The starting design is a 67-residue minibinder that lays its first strand alongside a strand of its target, a phosphoesterase from a Synergistaceae bacterium. Nothing here has been measured: the structures and outcomes are all computed.

Target sequence: MTGRLGIIADTHGDLAGWESATRVWGPIDLVVHAGDVLKPWRSRPLRQVGGKKALAEAMNASRVPVLIARGNCDGEDDEELLKWPMAEPFFYLWWERRLLLVGHGTDFSEIRSKGLAYGADVVITGHTHVASLIREGKTLFLNPGSASLPMGRDPASAAVLDEDGIRILTLGNVLLHFEPW

Starting binder: MILVIMKSKDDIYIFVRDATEEALKEVEKLAKELLEEEDEEKVIEILREAPESIKDGGEDYAEKRIR

Predicted structure:
């Protein structure tokens, strides 16, 4: 085990985004994908060879498990392309004595309330395509941003969790946010 | 330790790596707070079987599926 988790969201079928994130993460034990995995953004069609299936094949070839929270764009046809299951509406991850709650965050108030009520150490969401790392009480609310279609001021990004804390990194390996444990 | 509790449709998936019996008991207590009653009992049963499953497989990974 490396003691590291790779965190990604809102890939929307973009193989290059996924590949860049894997390079930025380096060695990891597990990938957490916060949803909206394969469906291309309507206004930004994929130009990659193989379309969304190329991303699905890359994710299926992952040497570590890829655990997915279903997003609002994730349909059954896309789910069938992936060997990894999609949880709905949330899943729980106990990692290195920390409780993580993972969901897409389509209804952010719901997952926020659940995370706070259960004293989660981290709540991981996507959906907004905006990288964010904010502490509320003892809970860290992490959005890794979109690896494909960032909507805020930051470029495409992903996150890594390790023994020191949580980092959000651009796909060019530039630090955007860091919160220690 | 990594332990994942994941509900997908009617299935519950559990992934476990490098779990100690002490850590699994701790998560068992959390499951009573995190899950609905029907899912709680299923998950707790799986967590109690995880050490045996890991030992039998000779690997750091165990996965169980319940419907």
């Amino acid at each position: 085990m490396t003691g590291r988790l790779g965190i990604i969201a809102d890939t929307h079928g973009d193989l290059a985004g996924w590949e860049s994130a894997t390079r930025v993460w380096g060695p990891i034990d597990l990938v957490v994908h916060a949803g909206d995995v394969l469906k291309p953004w309507r206004s930004r069609p994929l130009r990659q060879v193989g379309g969304k299936k190329a991303l699905a094949e890359a994710m299926n070839a992952s040497r570590v498990p890829v655990l997915i929270a279903r997003g609002n764009c994730d349909g059954e046809d896309d789910e069938e392309l992936l060997k990894w299951p999609m949880a709905e509406p949330f899943f729980y991850l106990w990692w290195e004595r920390r409780l993580l709650l993972v969901g897409h965050g389509t209804d952010f108030s719901e997952i926020r309330s659940k995370g706070l009520a259960y004293g989660a150490d981290v709540v991981i969401t996507g959906h907004t395509h905006v990288a964010s790392l904010i502490r509320e009480g003892k809970t860290l609310f992490l959005n890794p941003g979109s690896a494909s279609l960032p909507m805020g001021r930051d470029p495409a990004s992903a996150a890594v969790l390790d023994e020191d804390g949580i980092r959000i990194l651009t796909l060019g390996n530039v630090l955007l946010h860091f919160e220690p444990w | 330790m990594i332990l994942v509790i994941m509900k997908s449709k009617d299935d519950i998936y559990i992934f476990v790596r490098d779990a100690t019996e002490e850590a699994l008991k701790e998560v068992e207590k959390l499951a009573k707070e995190l899950l609905e009653e029907e899912d709680e009992e299923k998950v707790i049963e799986i967590l109690r079987e995880a050490p045996e499953s890991i030992k039998d497989g000779g690997e750091d990974y165990a996965e169980k599926r319940i419907r």

The binder's Met1, Leu3 and Lys7 form backbone hydrogen bonds with the target's Glu96, Trp94 and Glu88. Its Val4 and Met6 rest on a hydrophobic patch around the target's Leu67 and Phe91, while its first helix covers the target's Tyr92 and Trp94. Each trial makes replacements in the baseline, the best binder so far.

What does Leu3Arg + Val4Leu + Ile5Arg do to the first strand? Leu3 pairs with the target's Trp94, Val4 contacts its Leu67, Phe91 and Leu93, and Ile5 grazes its Phe91 and Tyr92.

Prediction: The variant ranks lower and has no reliable binding pose. Two new charges may suit this hydrophobic stretch poorly, though no single replacement can be blamed.

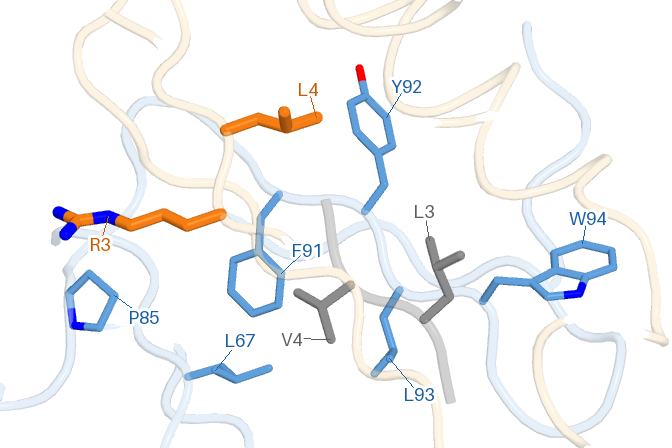
Val4Leu and Leu3Arg near the target's Leu67, Leu93 and Trp94, with old side chains gray, new ones orange and target residues blue. Only one of the repeated predictions is pictured each time, with dashes for its possible hydrogen bonds; some don't hold up in repeat predictions, and the text doesn't count them.

How does Leu3Arg + Lys7Glu + Lys9Phe fare? Leu3 and Lys7 bond through their backbones to the target's Trp94 and Glu88, and Lys9 brushes its Arg70 and Glu79.

Prediction: Computed binding goes down, and the model cannot place the binder with confidence. Leu3Arg is a suspect, being common to both variants so far, but Glu7 could also repel the target's Glu88.

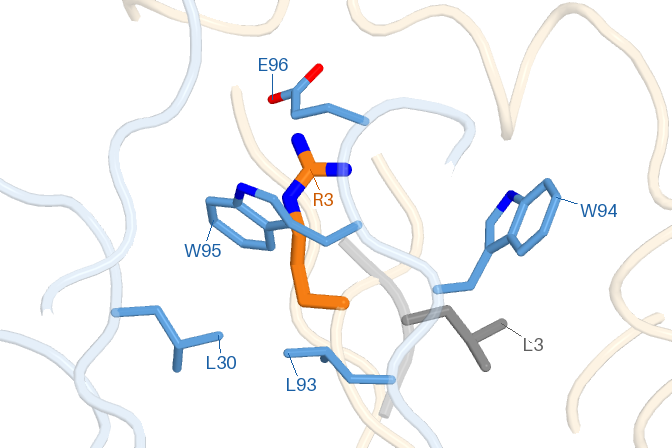
Leu3Arg beside the target's Leu93, Trp94 and Trp95.

What follows from Ser8Ala, in a loop where the serine hydrogen-bonds to the backbone of the target's Met86?

Prediction: Computed binding is essentially unchanged, and the baseline stays. Ala8 makes only glancing contact with the target's Pro85, Met86 and Ala87, so the hydrogen bond appears dispensable.

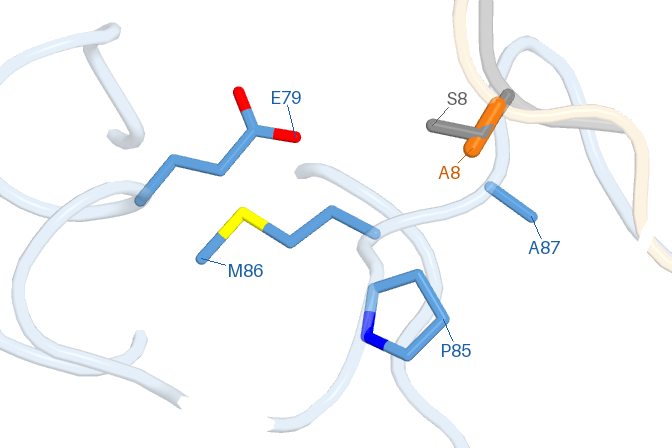
Ser8Ala beside the target's Pro85, Met86 and Ala87.

What about Val27Leu + Leu30Phe + Asp60Val? Val27 and Leu30, in the first helix, lean on the target's Trp94, while Asp60 lies in a loop with no lasting target contact.

Prediction: This is expected to help greatly, and all three replacements enter the baseline. None of the new side chains holds the target steadily. Instead, the binder's Arg17 now meets the target's Asp29, and Leu47 in its second helix meets the target's Tyr92. The replacements may repack the binder so that it presents a better face, but their shares cannot be separated.

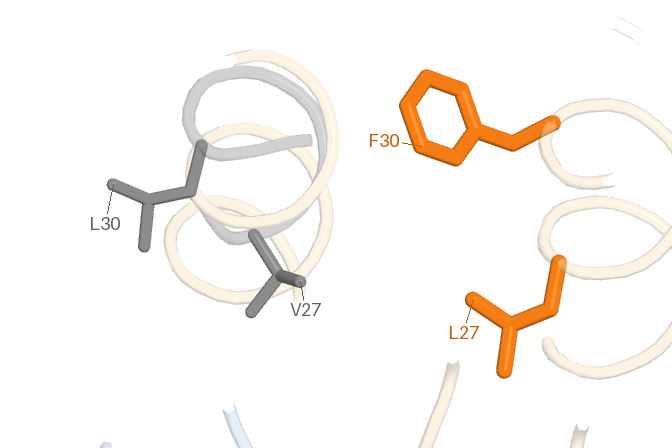
Leu30Phe and Val27Leu in the binder.

How does the complex respond to Leu34Phe, at a first-helix position that now has no persistent target contact?

Prediction: It is predicted to destabilize the complex strongly. Phe34 reaches the target's Tyr118 and the binder shifts. Although the first strand gains backbone bonds, the binder's Arg17 loses its salt bridge to the target's Asp29, and its Tyr13 leaves the target's Leu67. The larger ring may force a poorer overall fit.

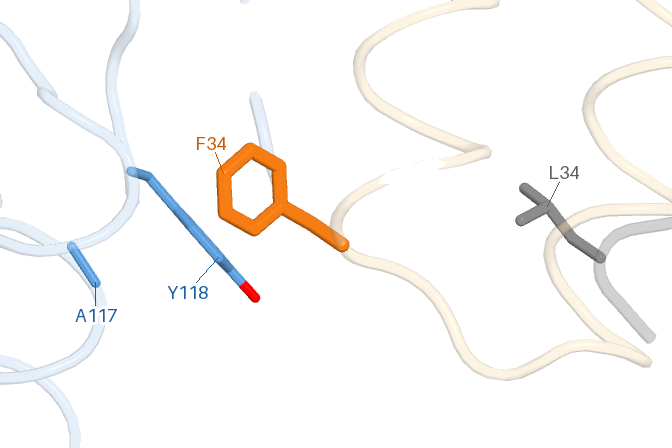
Leu34Phe near the target's Ala117 and Tyr118.

What happens with Asp39Glu, which lengthens a loop side chain that does not engage the target?

Prediction: Computed binding drops sharply. Glu39 stays clear of the target too, yet the binder moves, again giving up its Arg17 salt bridge and its Tyr13 contact with the target's Leu67. Aspartate often caps the start of a helix, so it may be holding the second helix in place.

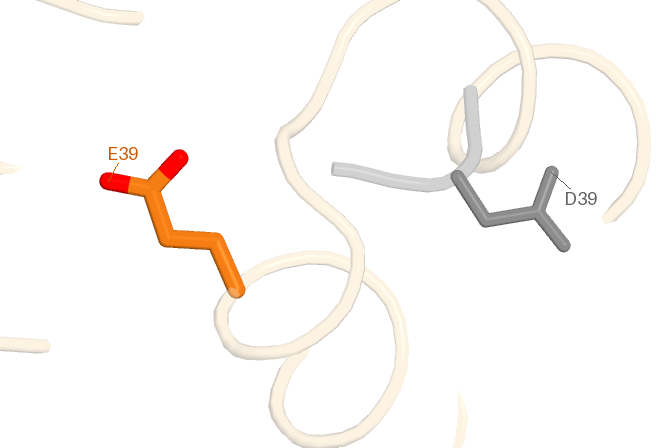
Asp39Glu in a binder loop.

Where does Val4Asp + Tyr13Ile + Glu41Phe lead? Val4 sits against the target's Leu67 and Leu93, Tyr13 against its Leu67 and Pro85, and Glu41 against its Tyr118.

Prediction: The combination is computed to be highly unfavorable, with no dependable pose. Burying aspartate between leucines is a plausible cause, although the other two replacements may contribute.

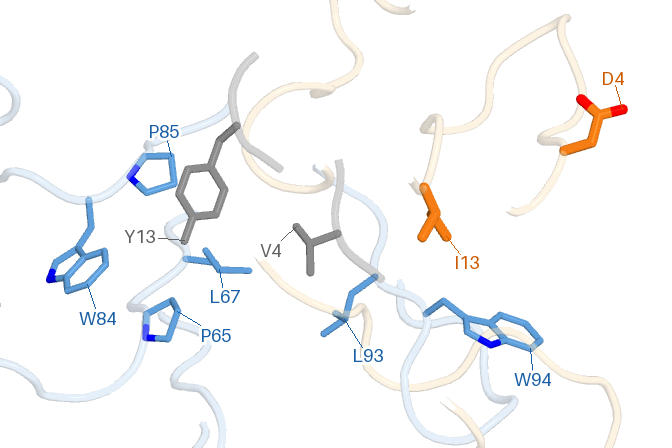
Val4Asp and Tyr13Ile near the target's Leu67, Pro85 and Leu93.

What is the effect of Leu27Ile, an exchange of isomers at a helix position that makes no regular target contact?

Prediction: It is expected to hurt. Ile27 also stays off the target, and the binder's Arg17 no longer nestles against the target's Asp29. Isoleucine, like the original valine, branches close to the backbone and may suit this helix less well than leucine.

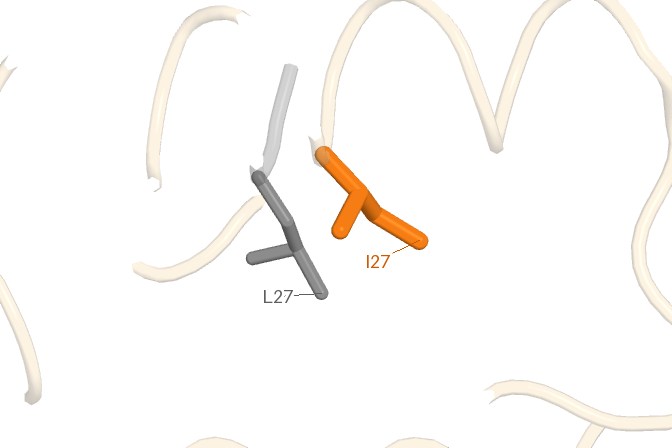
Leu27Ile in the binder's first helix.

How does the second helix take Glu40Leu + Leu47Val + Arg48Tyr? Glu40 skims the target's Phe90, Leu47 presses on its Tyr92 and Leu93, and Arg48 lies against its Leu99.

Prediction: The variant ranks far lower. All three positions lose hold of the target, and the binder settles differently, with its Glu26 and Phe30 on the target's Trp94 and Tyr92. The first helix seems a poor substitute for the second on this surface.

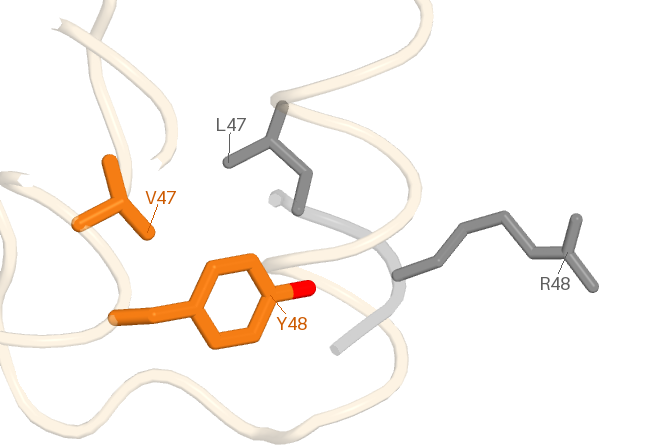
Arg48Tyr and Leu47Val in the binder's second helix.

What comes of Glu26Ile, at a first-helix position with no sustained target contact?

Prediction: Computed binding falls steeply. Ile26 finds no partner, and the pose changes, separating the binder's Tyr13, Arg17 and Ile44 from the target's Leu67, Asp29 and Tyr92. The contacts do not reveal why this replacement moves the binder.

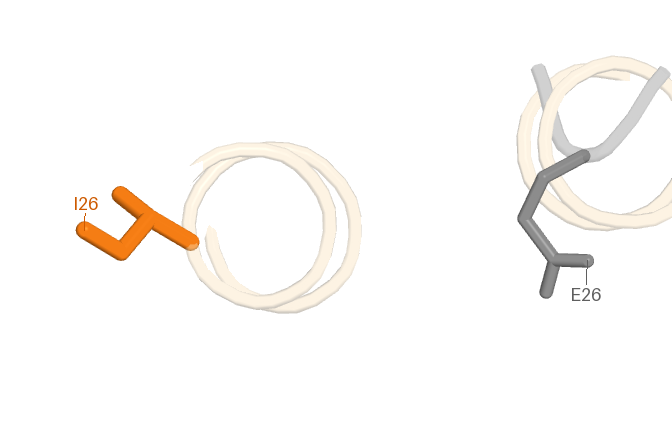
Glu26Ile in the binder's first helix.

What does Val43Thr + Ala50Phe + Arg65His do? Val43 grazes the target's Tyr92, Ala50 has no steady partner, and Arg65, in the third strand, hydrogen-bonds to the backbone of the target's Lys83.

Prediction: These replacements are expected to hurt badly. Thr43 and His65 lose contact, Phe50 only brushes the target's Trp94, and the binder's Leu47 leaves the target's Tyr92. Histidine is probably too short to make arginine's bond, though that may be just part of the cost.

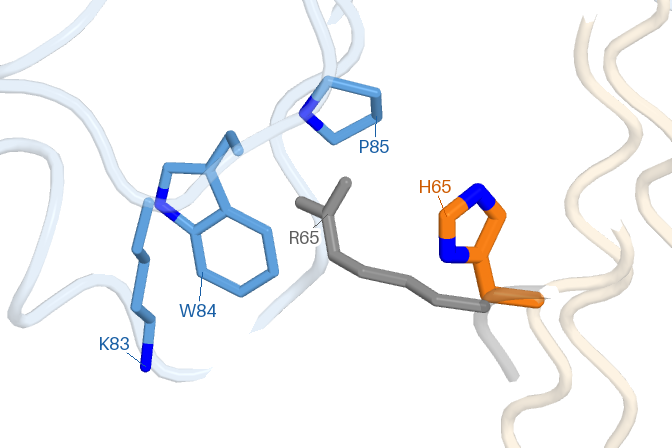
Arg65His near the target's Lys83, Trp84 and Pro85.

How does Ile5Leu + Tyr61His + Arg65Gln compare? Ile5 and Tyr61 lightly touch the target's Tyr92 and Pro65, respectively, and Arg65 bonds to its Lys83.

Prediction: The set is computed to be strongly unfavorable. Leu5 pairs with the backbone of the target's Trp94, and the binder's Glu52 gains a salt bridge to the target's Arg97, but His61 and Gln65 make no lasting contact. The new pairing suggests that the strand has slipped along its partner. Losing Arg65 may also matter, though it is never replaced alone.

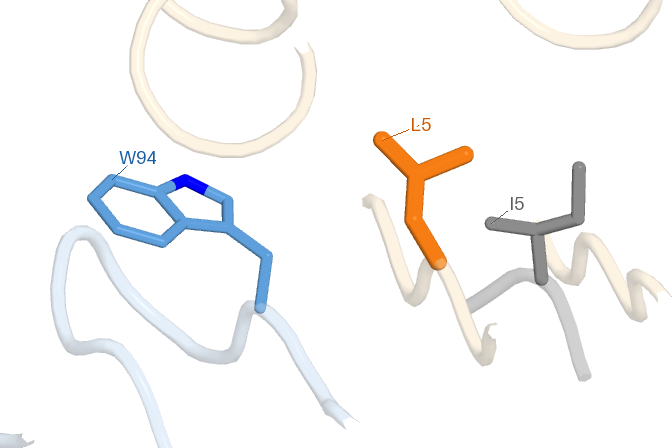
Ile5Leu beside the target's Trp94.

What results from Met1Tyr + Lys7Phe + Tyr13Phe? Met1 hydrogen-bonds to the target's Glu96, Lys7 skims its Met86 and Ala87, and Tyr13 covers its Leu67 and Pro85.

Prediction: The variant ranks much lower. Tyr1 lets go, and of the target's Leu67 and Pro85, Phe13 keeps only the proline. As the binder shifts, Phe7 pairs with the target's Tyr92 and contacts its Leu99. The strand apparently slides out of register, which the new aromatic contacts do not repay.

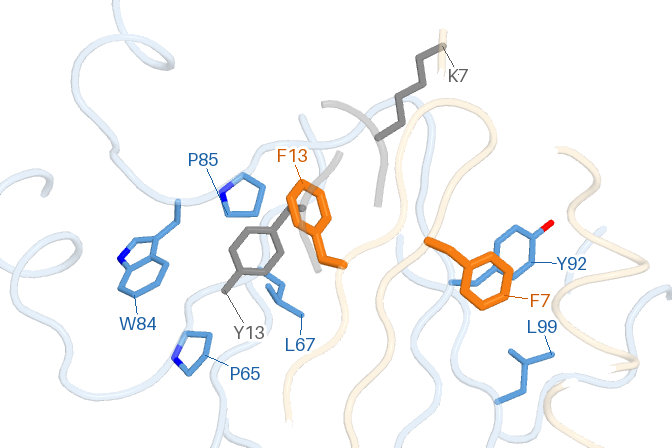
Tyr13Phe and Lys7Phe with the target's Pro85, Tyr92 and Leu99.

What about Ser8Ala + Phe15Tyr + Ala19Gly? Ser8 now just brushes the target's Pro85 and Met86, Phe15 rests on its Leu30 and Pro65, and Ala19 sits in a loop without a target partner.

Prediction: Computed binding goes up, and all three are carried forward. Ala8 settles on the target's Pro85, Tyr15 keeps both of phenylalanine's contacts, and Gly19 remains unengaged. Ser8Ala alone was neutral in the starting design, so the gain may owe more to the added hydroxyl or the more flexible loop.

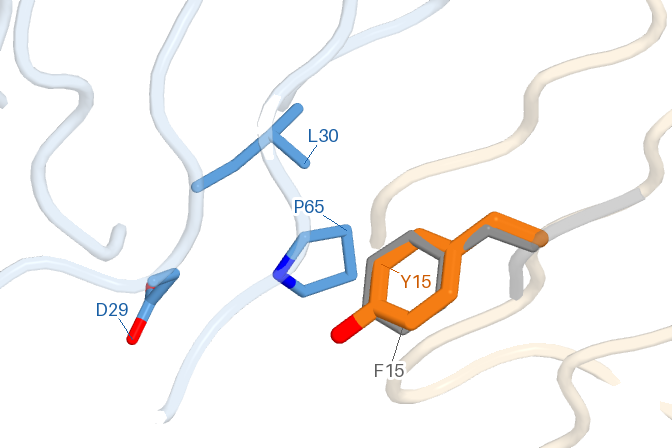
Phe15Tyr near the target's Asp29, Leu30 and Pro65.

How does Ile14Val fare, at a second-strand position that does not bear on the target?

Prediction: Trimming this side chain is predicted to destabilize the complex. Val14 makes no steady contact either. The binder's Arg65 gains the target's Pro85, but its Tyr15 loses the target's Leu30. The missing methyl group may have supported the strand from within the binder.

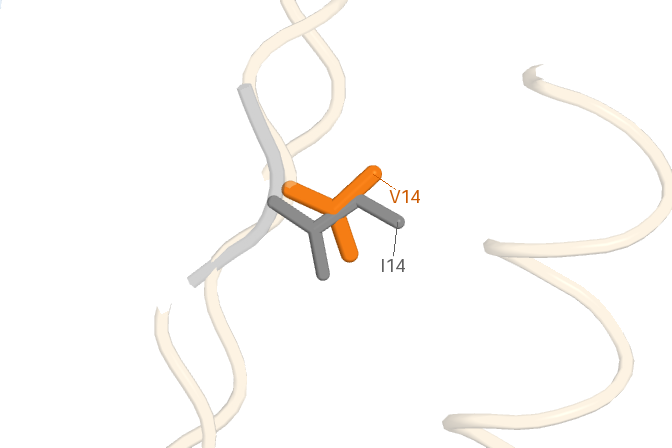
Ile14Val in the binder's second strand.

What is the effect of Thr20Gly, next to Gly19, where the threonine has no enduring target contact?

Prediction: It is computed to be favorable and joins the baseline. Gly20 stays off the target, but the binder's Ile2 and Val4 gain the target's Leu93 and Phe91, and its Ile5 forms a backbone bond with the target's Tyr92. Some contacts lapse, including that of the binder's Ala8 with the target's Pro85. A more pliable loop may let the first strand seat more fully.

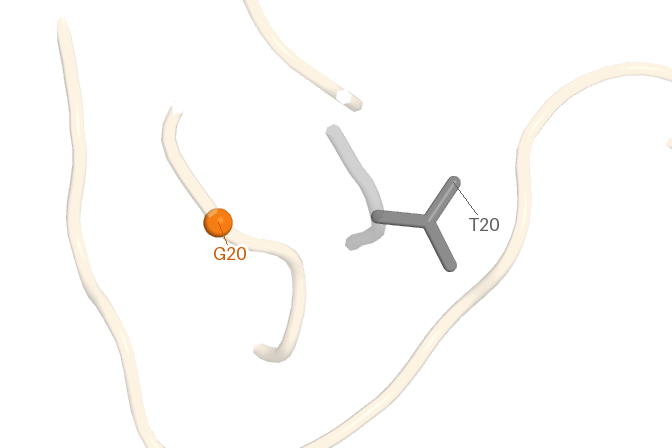
Thr20Gly in a binder loop.

The best design overall carries Ser8Ala + Phe15Tyr + Ala19Gly + Thr20Gly + Val27Leu + Leu30Phe + Asp60Val. It ranks far higher than the start, and its interface is modelled with confidence.

Final binder: MILVIMKAKDDIYIYVRDGGEEALKELEKFAKELLEEEDEEKVIEILREAPESIKDGGEVYAEKRIR

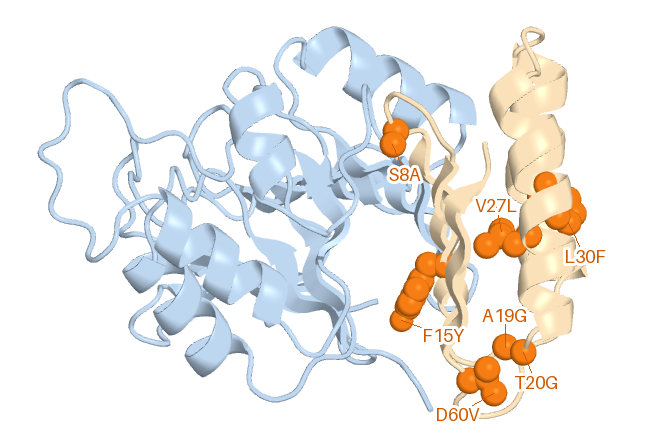
The final complex, with the target pale blue, the binder pale orange and side chains that differ from the start as orange spheres.

Against this target, the predictions favor a first strand held in register, with binder residues 1, 3, 5 and 7 bonded by their backbones to the target's Glu96, Trp94, Tyr92 and Glu88. Positions 2 to 6 suit hydrophobic side chains, with Val4 and Met6 covering the target's Leu67 and Phe91. Aromatic rings at binder positions 13 and 15 extend that cover to the target's Pro85, Pro65 and Leu30. The second helix supplies aliphatic side chains, chiefly Leu47, for the target's Tyr92, Trp94, Leu99 and Tyr118.

Around this core, the favored design uses long charged side chains. Its Arg17, Lys9 and Glu40 form salt bridges with the target's Asp29, Glu76 and Lys114, and its Arg65 reaches the backbone of the target's Lys83. Away from the interface, the predictions prefer Ile14, Gly20, Glu26, Leu27 and Asp39 in the binder to the alternatives tried. They argue against charges in the hydrophobic stretch of the first strand, a bulky ring at binder position 34, and replacements that pull the binder's Arg17 or second helix off the target, even when new contacts appear elsewhere.